Mutating a nanobody against a Chitinophaga saposin B-type domain-containing protein

Target sequence: MEITFHILLHLKTMDGHENFGKFCMGHDREAAESIFHQLKGNSNVTDQCGLCLEFIEMHDNLPYNIRLMSCTLDQLAENVKIITKETFKRFAV

Starting nanobody: DVQLQESGGGLVQAGGSLRLSCAASGSISPSAERGWWRQAPGKEREFVARIVRQVLITLADSVKGRFTISIDSAENTLALQMNRLKPEDTAVYYCFANDGRPYWGQGTQVTVSS

The site lies mostly on the target's strands, including His10, His17, Glu54 and the stretch from Leu62 to Leu68, with loop residues such as Val45 and Thr46 alongside. The nanobody meets it mainly through CDR2, helped by CDR1, CDR3 and the framework. Numbering is sequential along each chain, not by an antibody scheme, and all mutations are in the binder.

Every structure and every effect here comes from computation, not from measurement. Each mutant is built on and compared with the reference, the best design so far.

Problem: The binder's Arg50, in CDR2, forms a salt bridge with target Glu54. Is there any binding penalty from R50G?

Solution: Yes, a large predicted one. The mutant has no reliable modelled pose. Glycine removes both charge and bulk, which probably leaves the target's acid without a partner.

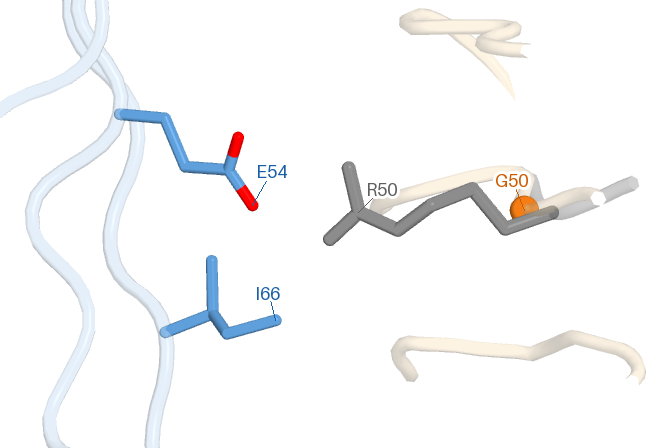
R50G near target Glu54 and Ile66, with the old side chain gray, the new one orange and target residues blue. Here and below, any dashes link polar atoms that lie close in one sampled model; some don't hold up in repeat predictions, and the text doesn't count them.

Problem: In CDR2, Leu56 rests on target His10, His17, Glu54 and Leu68, while Ile57 touches target Gly16 and pairs backbones with His17. In CDR3, Asn98 hydrogen-bonds to the backbone of target Pro63 and touches Tyr64. Would I regret ordering L56H with I57S and N98L?

Solution: Not really; predicted binding is about unchanged. His56 fills much the same spot and hydrogen-bonds to target His17. Ser57 loses Gly16 but keeps the backbone pairing, and Leu98 trades its hydrogen bond for packing along target Pro63 to Ile66. Gains and losses may cancel.

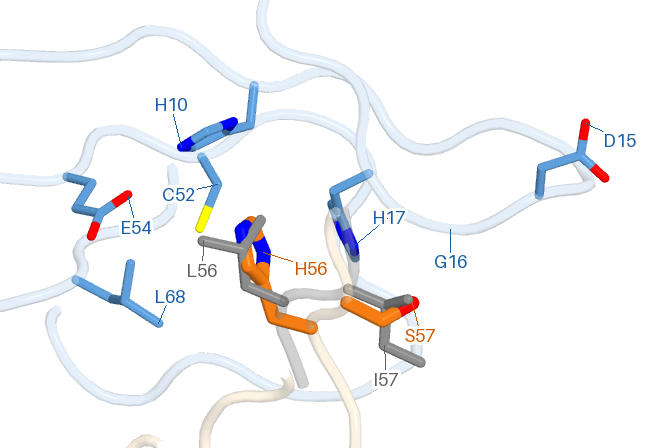
L56H and I57S with target His10, Gly16, His17, Cys52, Glu54 and Leu68.

Problem: Glu33 in CDR1 lies against target Pro63 and Ile66, Val55 in CDR2 against target Val45 and Thr46, and Asn98 by target Pro63 and Tyr64. Where does the E33Q, V55I, N98H mutant land relative to the reference?

Solution: On par, by prediction. Gln33 keeps the same neighbours, Ile55 also reaches target Asp47, and His98 bonds to the backbone of target Tyr64. Each seems to do roughly its predecessor's job.

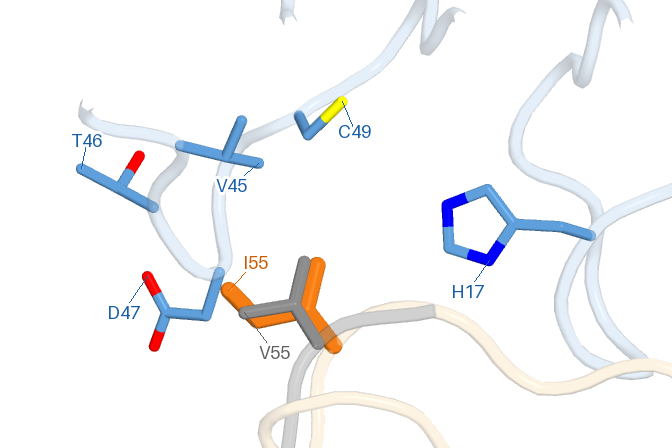
V55I beside target Val45, Thr46 and Asp47.

Problem: Leu56 sits among target His10, His17, Glu54 and Leu68. Can I order L56D without worrying about losing binding?

Solution: No, predicted binding drops sharply, and no dependable pose emerges. Aspartate would put a negative charge next to target Glu54 and strip nonpolar surface from Leu68, both likely costs.

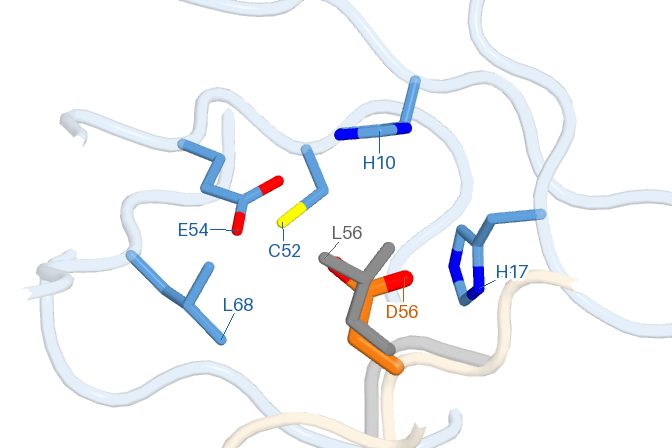
L56D laid onto the reference's pose, among target His10, His17, Cys52, Glu54 and Leu68.

Problem: In CDR1, Ser31 grazes target Ile66 and Glu33 lies against Pro63 and Ile66. The binder's Gln54, in CDR2, has no lasting contact. True or false: with S31N, E33P and Q54E, the nanobody no longer binds as well as the reference.

Solution: False; it is predicted to bind better, and this mutant becomes the reference. Pro33 adds target Tyr64 to its contacts, and framework Trp37 settles against target Leu62 and Pro63. Asn31 and the binder's new Glu54 only brush the target. Proline plausibly suits this nonpolar patch, but the three mutations share the credit.

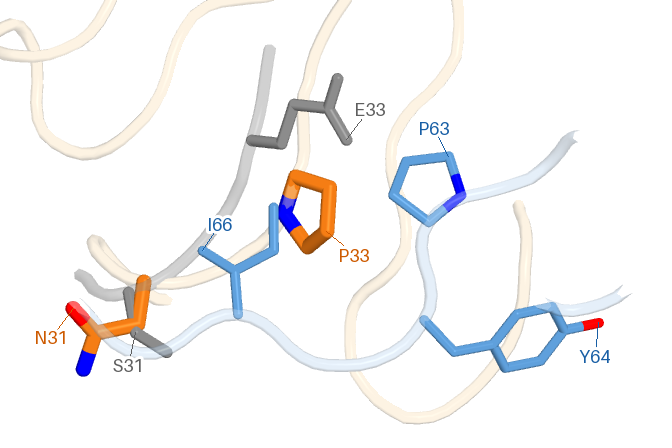
E33P and S31N near target Pro63, Tyr64 and Ile66.

Problem: In this reference, Thr58 of CDR2 only skims target His10. What is T58Q likely to do to binding?

Solution: Enhance it, the prediction says, so Gln58 is carried forward. It lightly touches target His10, His17 and Asn19, while Val55 shifts from target Asp47 to Val45. A longer polar side chain may suit this polar edge, though such faint contacts explain little.

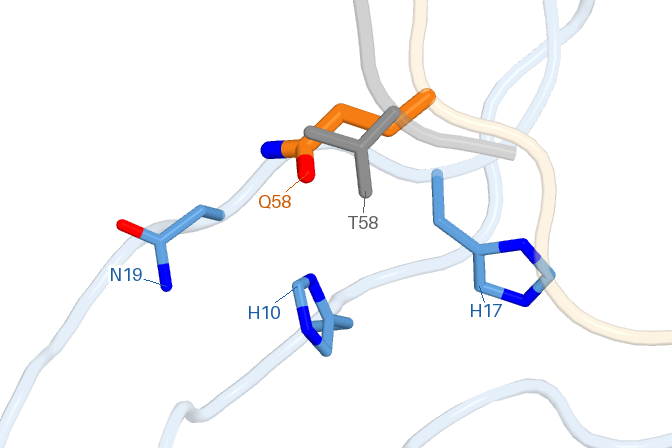
T58Q beside target His10, His17 and Asn19.

Problem: Leu56 occupies its pocket by target His10 and Leu68, Ile57 touches target Gly16 and His17, and Arg101 in CDR3 has no regular partner. Is there any binding penalty from L56F with I57H and R101S?

Solution: Yes, a predicted penalty. Phe56 gains target Cys52 and loses Glu54, His57 adds a hydrogen bond to target His17, and Ser101 stays clear. Elsewhere, Pro33 loses target Pro63 and Phe96 loses target Leu62. That loosening may matter, but no single mutation can be blamed.

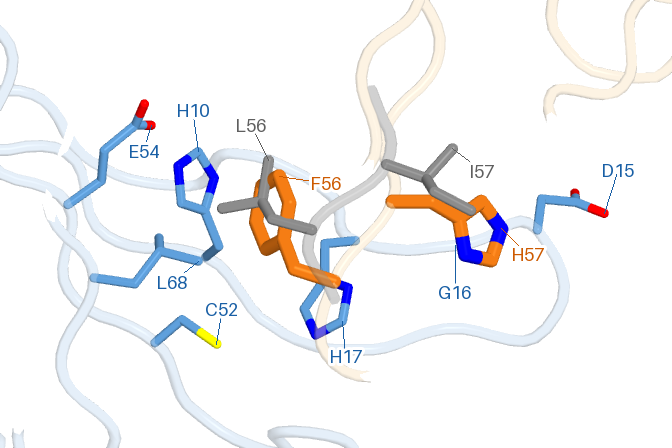
L56F and I57H with target His10, Gly16, His17, Cys52, Glu54 and Leu68.

Problem: Val52 in CDR2 covers target Ile66 and Leu68, Leu56 fills its pocket, and Phe96 in CDR3 covers target Leu62 and Pro63. Would I regret ordering V52I with L56P and F96I?

Solution: Probably; predicted binding gets far worse. Ile52 keeps its contacts, but Pro56 abandons the pocket and takes over Ile57's backbone bond to target His17. Ile96 makes no consistent contact. The likely cause is a displaced CDR2 together with lost packing in two places.

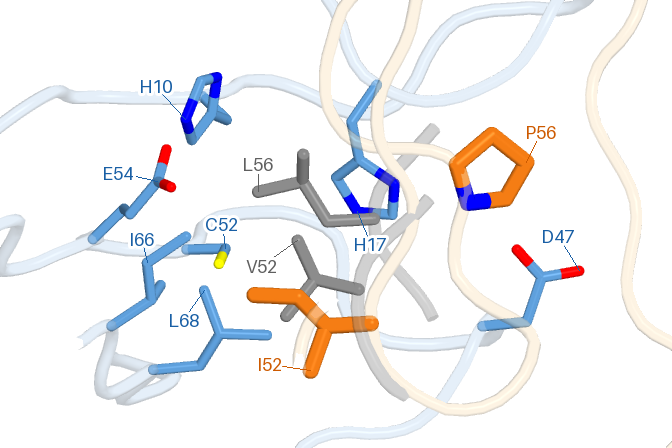
L56P and V52I with target His10, His17, Glu54, Ile66 and Leu68.

Problem: Arg50 still pairs with target Glu54. Where does the R50K mutant land relative to the reference?

Solution: Below it, in the prediction. Lys50 keeps the salt bridge, so the contacts do not explain the drop. Arginine's broader charged tip may fit these surroundings better.

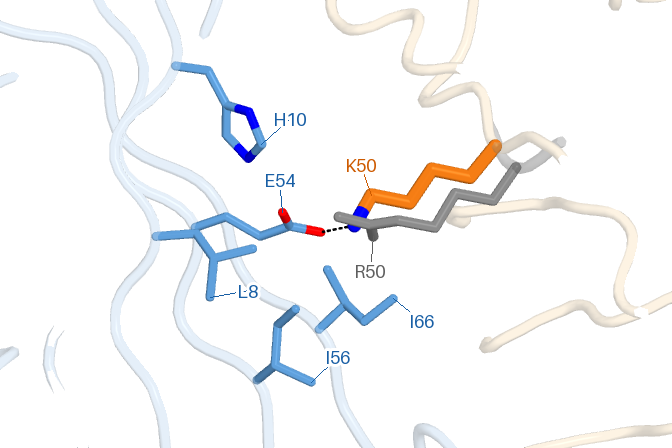
R50K with target Leu8, His10, Glu54, Ile56 and Ile66.

Problem: Asn31 now has no stable contact, Val52 covers target Ile66 and Leu68, and Leu59 in CDR2 grazes target Asp15. Can I order N31L with V52A and L59F without worrying about losing binding?

Solution: Yes, binding is expected to hold steady. Leu31 and Phe59 remain peripheral. Ala52 keeps target Ile66 and releases Leu68, which the binder's Arg53 picks up, perhaps compensating.

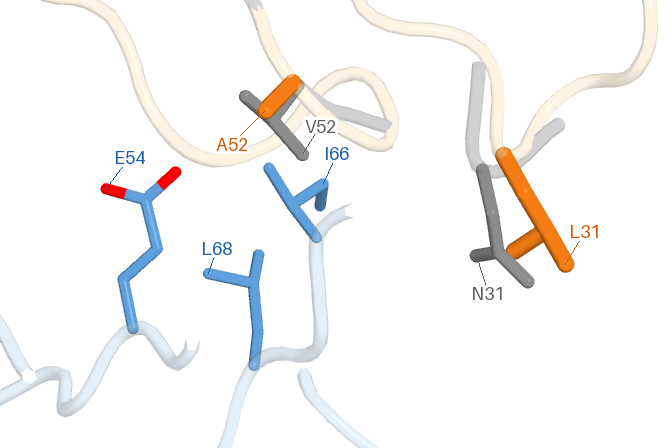
V52A and N31L with target Glu54, Ile66 and Leu68.

Problem: Val55 leans on target Val45 and Thr46, Ile57 on target Gly16 and His17, and Asn98 bonds to the backbone of target Pro63. True or false: with V55K, I57M and N98R, the nanobody no longer binds as well as the reference.

Solution: True, and by a wide predicted margin. Lys55 adds a bond to the backbone of target Val45, but Met57 loses Gly16, Arg98 loses its hydrogen bond, and the binder's Pro102 leaves target Tyr64. Leucine and histidine at 98 appeared in tolerated mutants, so arginine's length or charge is one suspect.

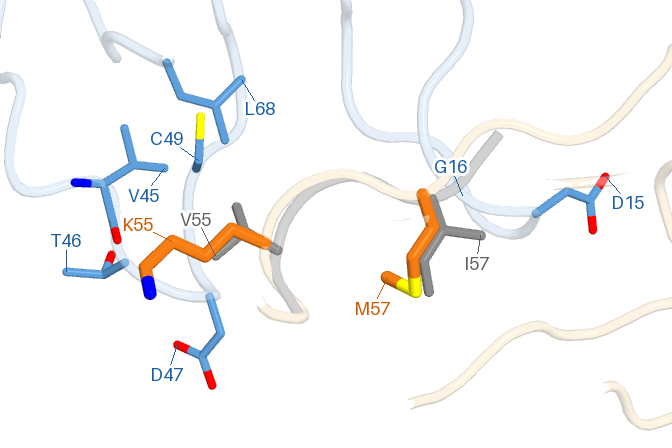
V55K and I57M with target Gly16, Val45, Thr46 and Asp47.

Problem: Pro33 nestles against target Pro63, Tyr64 and Ile66, the binder's Glu54 has no firm contact, and Ile57 touches target Gly16 and His17. What is P33Q with E54Q and I57T likely to do to binding?

Solution: Diminish it, according to the prediction. Gln33 bonds to the backbone of target Pro63 but loses Tyr64, and Trp37 and Phe96 both come off Pro63. Gln54 brushes target Asp47, and Thr57 keeps only its backbone pairing. This fits the idea that Pro33 helps seat the nonpolar patch, without isolating its effect.

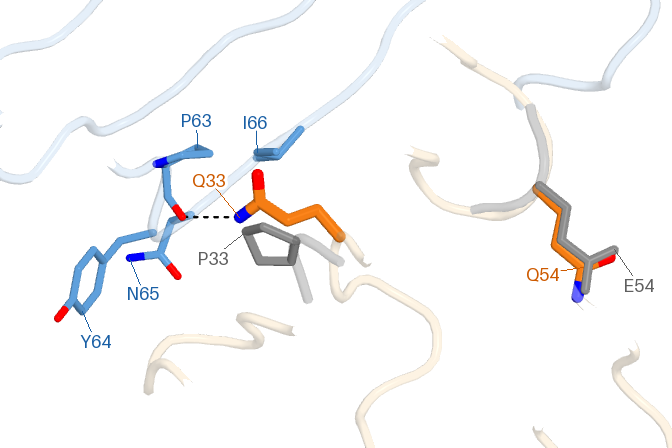
P33Q and E54Q with target Pro63, Tyr64, Asn65 and Ile66.

Problem: Val52 and Leu56 both touch target Leu68, and Pro102 in CDR3 rests on target Tyr64. Is there any binding penalty from V52I with L56F and P102R?

Solution: Yes, a heavy predicted one. Ile52 keeps its neighbours and Phe56 again reaches target Cys52. Arg102 leaves Tyr64 for target Leu62 and the backbone of His59, while Pro33 and Trp37 lose target Pro63. Disturbed packing there is a plausible cause, as is crowding from two larger side chains in CDR2.

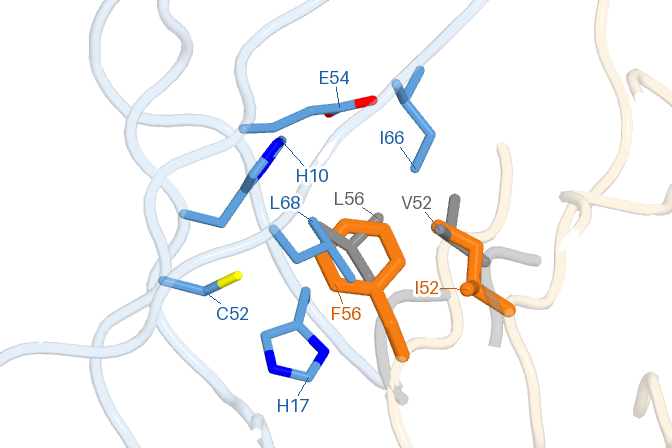
L56F and V52I with target His10, His17, Cys52, Ile66 and Leu68.

Problem: Val55 touches target Val45 and Thr46, Phe96 target Leu62 and Pro63, and Pro102 target Tyr64. Would I regret ordering V55T with F96L and P102F?

Solution: Probably; modelled binding is much weaker. Thr55 keeps its contacts and adds target Asp47 and His17, and Phe102 touches target Pro63 and Tyr64. Leu96, however, hardly reaches Pro63. Losing the aromatic ring at 96 or the rigid proline at 102 may outweigh the additions.

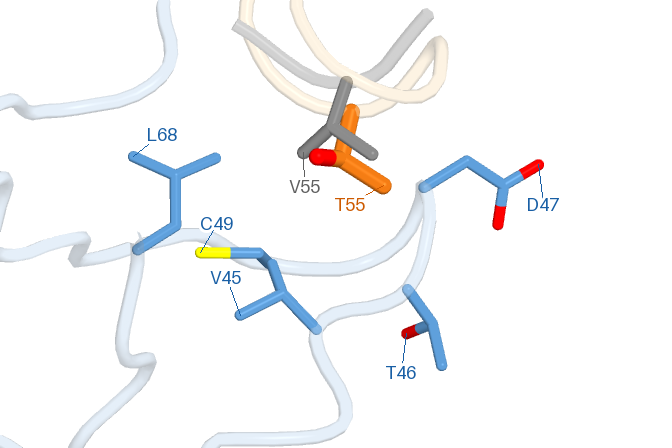
V55T beside target Val45, Thr46 and Asp47.

Problem: Arg50 bridges to target Glu54, Leu56 touches that same acid along with His10, His17 and Leu68, and Arg101 has no regular partner. Where does the R50K, L56F, R101S mutant land relative to the reference?

Solution: Above it in predicted binding, making it the new reference. Lys50 keeps the bridge, Phe56 exchanges target Glu54 for Cys52, and Ser101 stays clear. Ile57 and Asn98 gain hydrogen bonds to target His17 and Tyr64 respectively, though some packing is lost. R50K scored worse alone, as did the other two alongside I57H, so context matters. Perhaps the slimmer lysine leaves room for the ring.

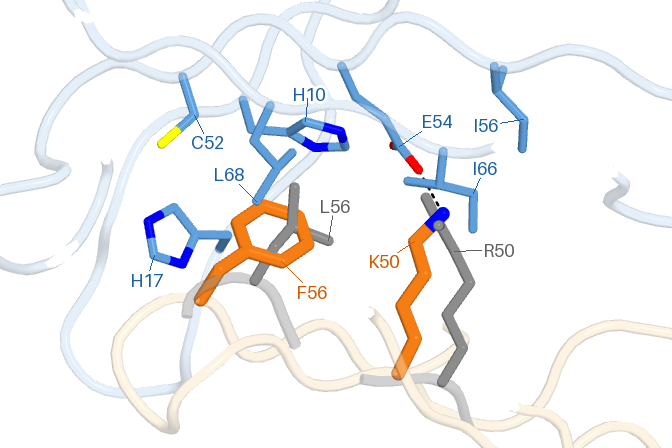
L56F and R50K with target His10, His17, Cys52, Glu54 and Leu68.

Problem: Phe56 contacts target His10, His17, Cys52 and Leu68, Leu59 grazes target Asp15, and Phe96 rests on target Pro63. Can I order F56Y with L59I and F96W without worrying about losing binding?

Solution: No, predicted binding falls steeply. Tyr56 trades target His10 for Val45, and Ile57 loses one bond to target His17. Ile59 loses touch, while Trp96 adds target Ile66. The tyrosine hydroxyl may push the ring out of place, though the larger tryptophan could also contribute.

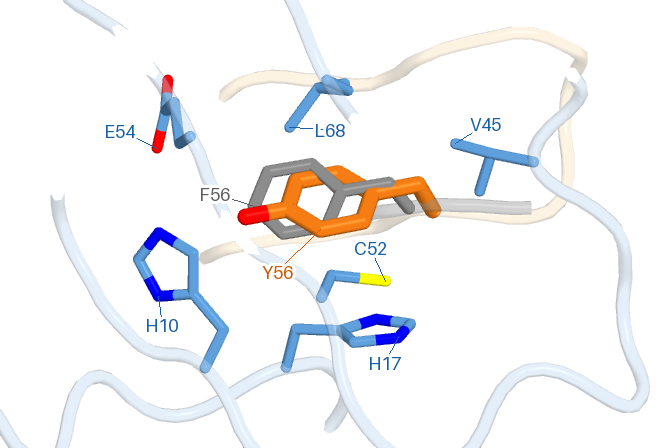
F56Y with target His10, His17, Val45, Cys52 and Leu68.

The best design carries S31N, E33P, R50K, Q54E, L56F, T58Q and R101S. It has a confidently modelled interface and is predicted to bind far better than the start.

Final nanobody: DVQLQESGGGLVQAGGSLRLSCAASGSISPNAPRGWWRQAPGKEREFVAKIVREVFIQLADSVKGRFTISIDSAENTLALQMNRLKPEDTAVYYCFANDGSPYWGQGTQVTVSS

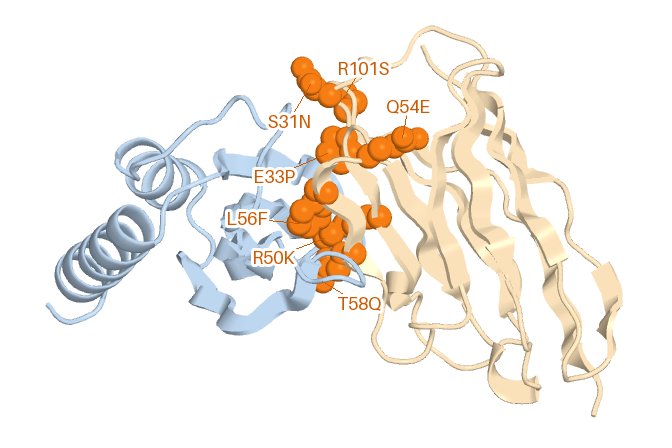
The final complex, with the target pale blue, the binder pale orange and side chains that differ from the start as orange spheres.

Against this target, the predictions favor a positive charge at binder position 50 to meet target Glu54: arginine when 56 is leucine, or lysine together with Phe56 and Ser101. Position 56 does best with a bulky nonpolar side chain among target His10, His17 and Leu68. Beside it, the favored designs pair the backbone of 57 with target His17 and carry glutamine at 58 and valine at 52 and 55.

Along target Leu62 to Ile66, they favor compact nonpolar packing from Pro33, Trp37, Phe96 and Pro102, with Asn98 bonding to the target's backbone. Positions 31 and 59 look more permissive.

The clearest things to avoid are glycine at 50 and aspartate at 56. Proline or tyrosine at 56, isoleucine at 52, added positive charge at 55 or 98, and replacements for Phe96 or Pro102 all appear only in combinations predicted to be far worse, so they are suspect without being individually proven harmful.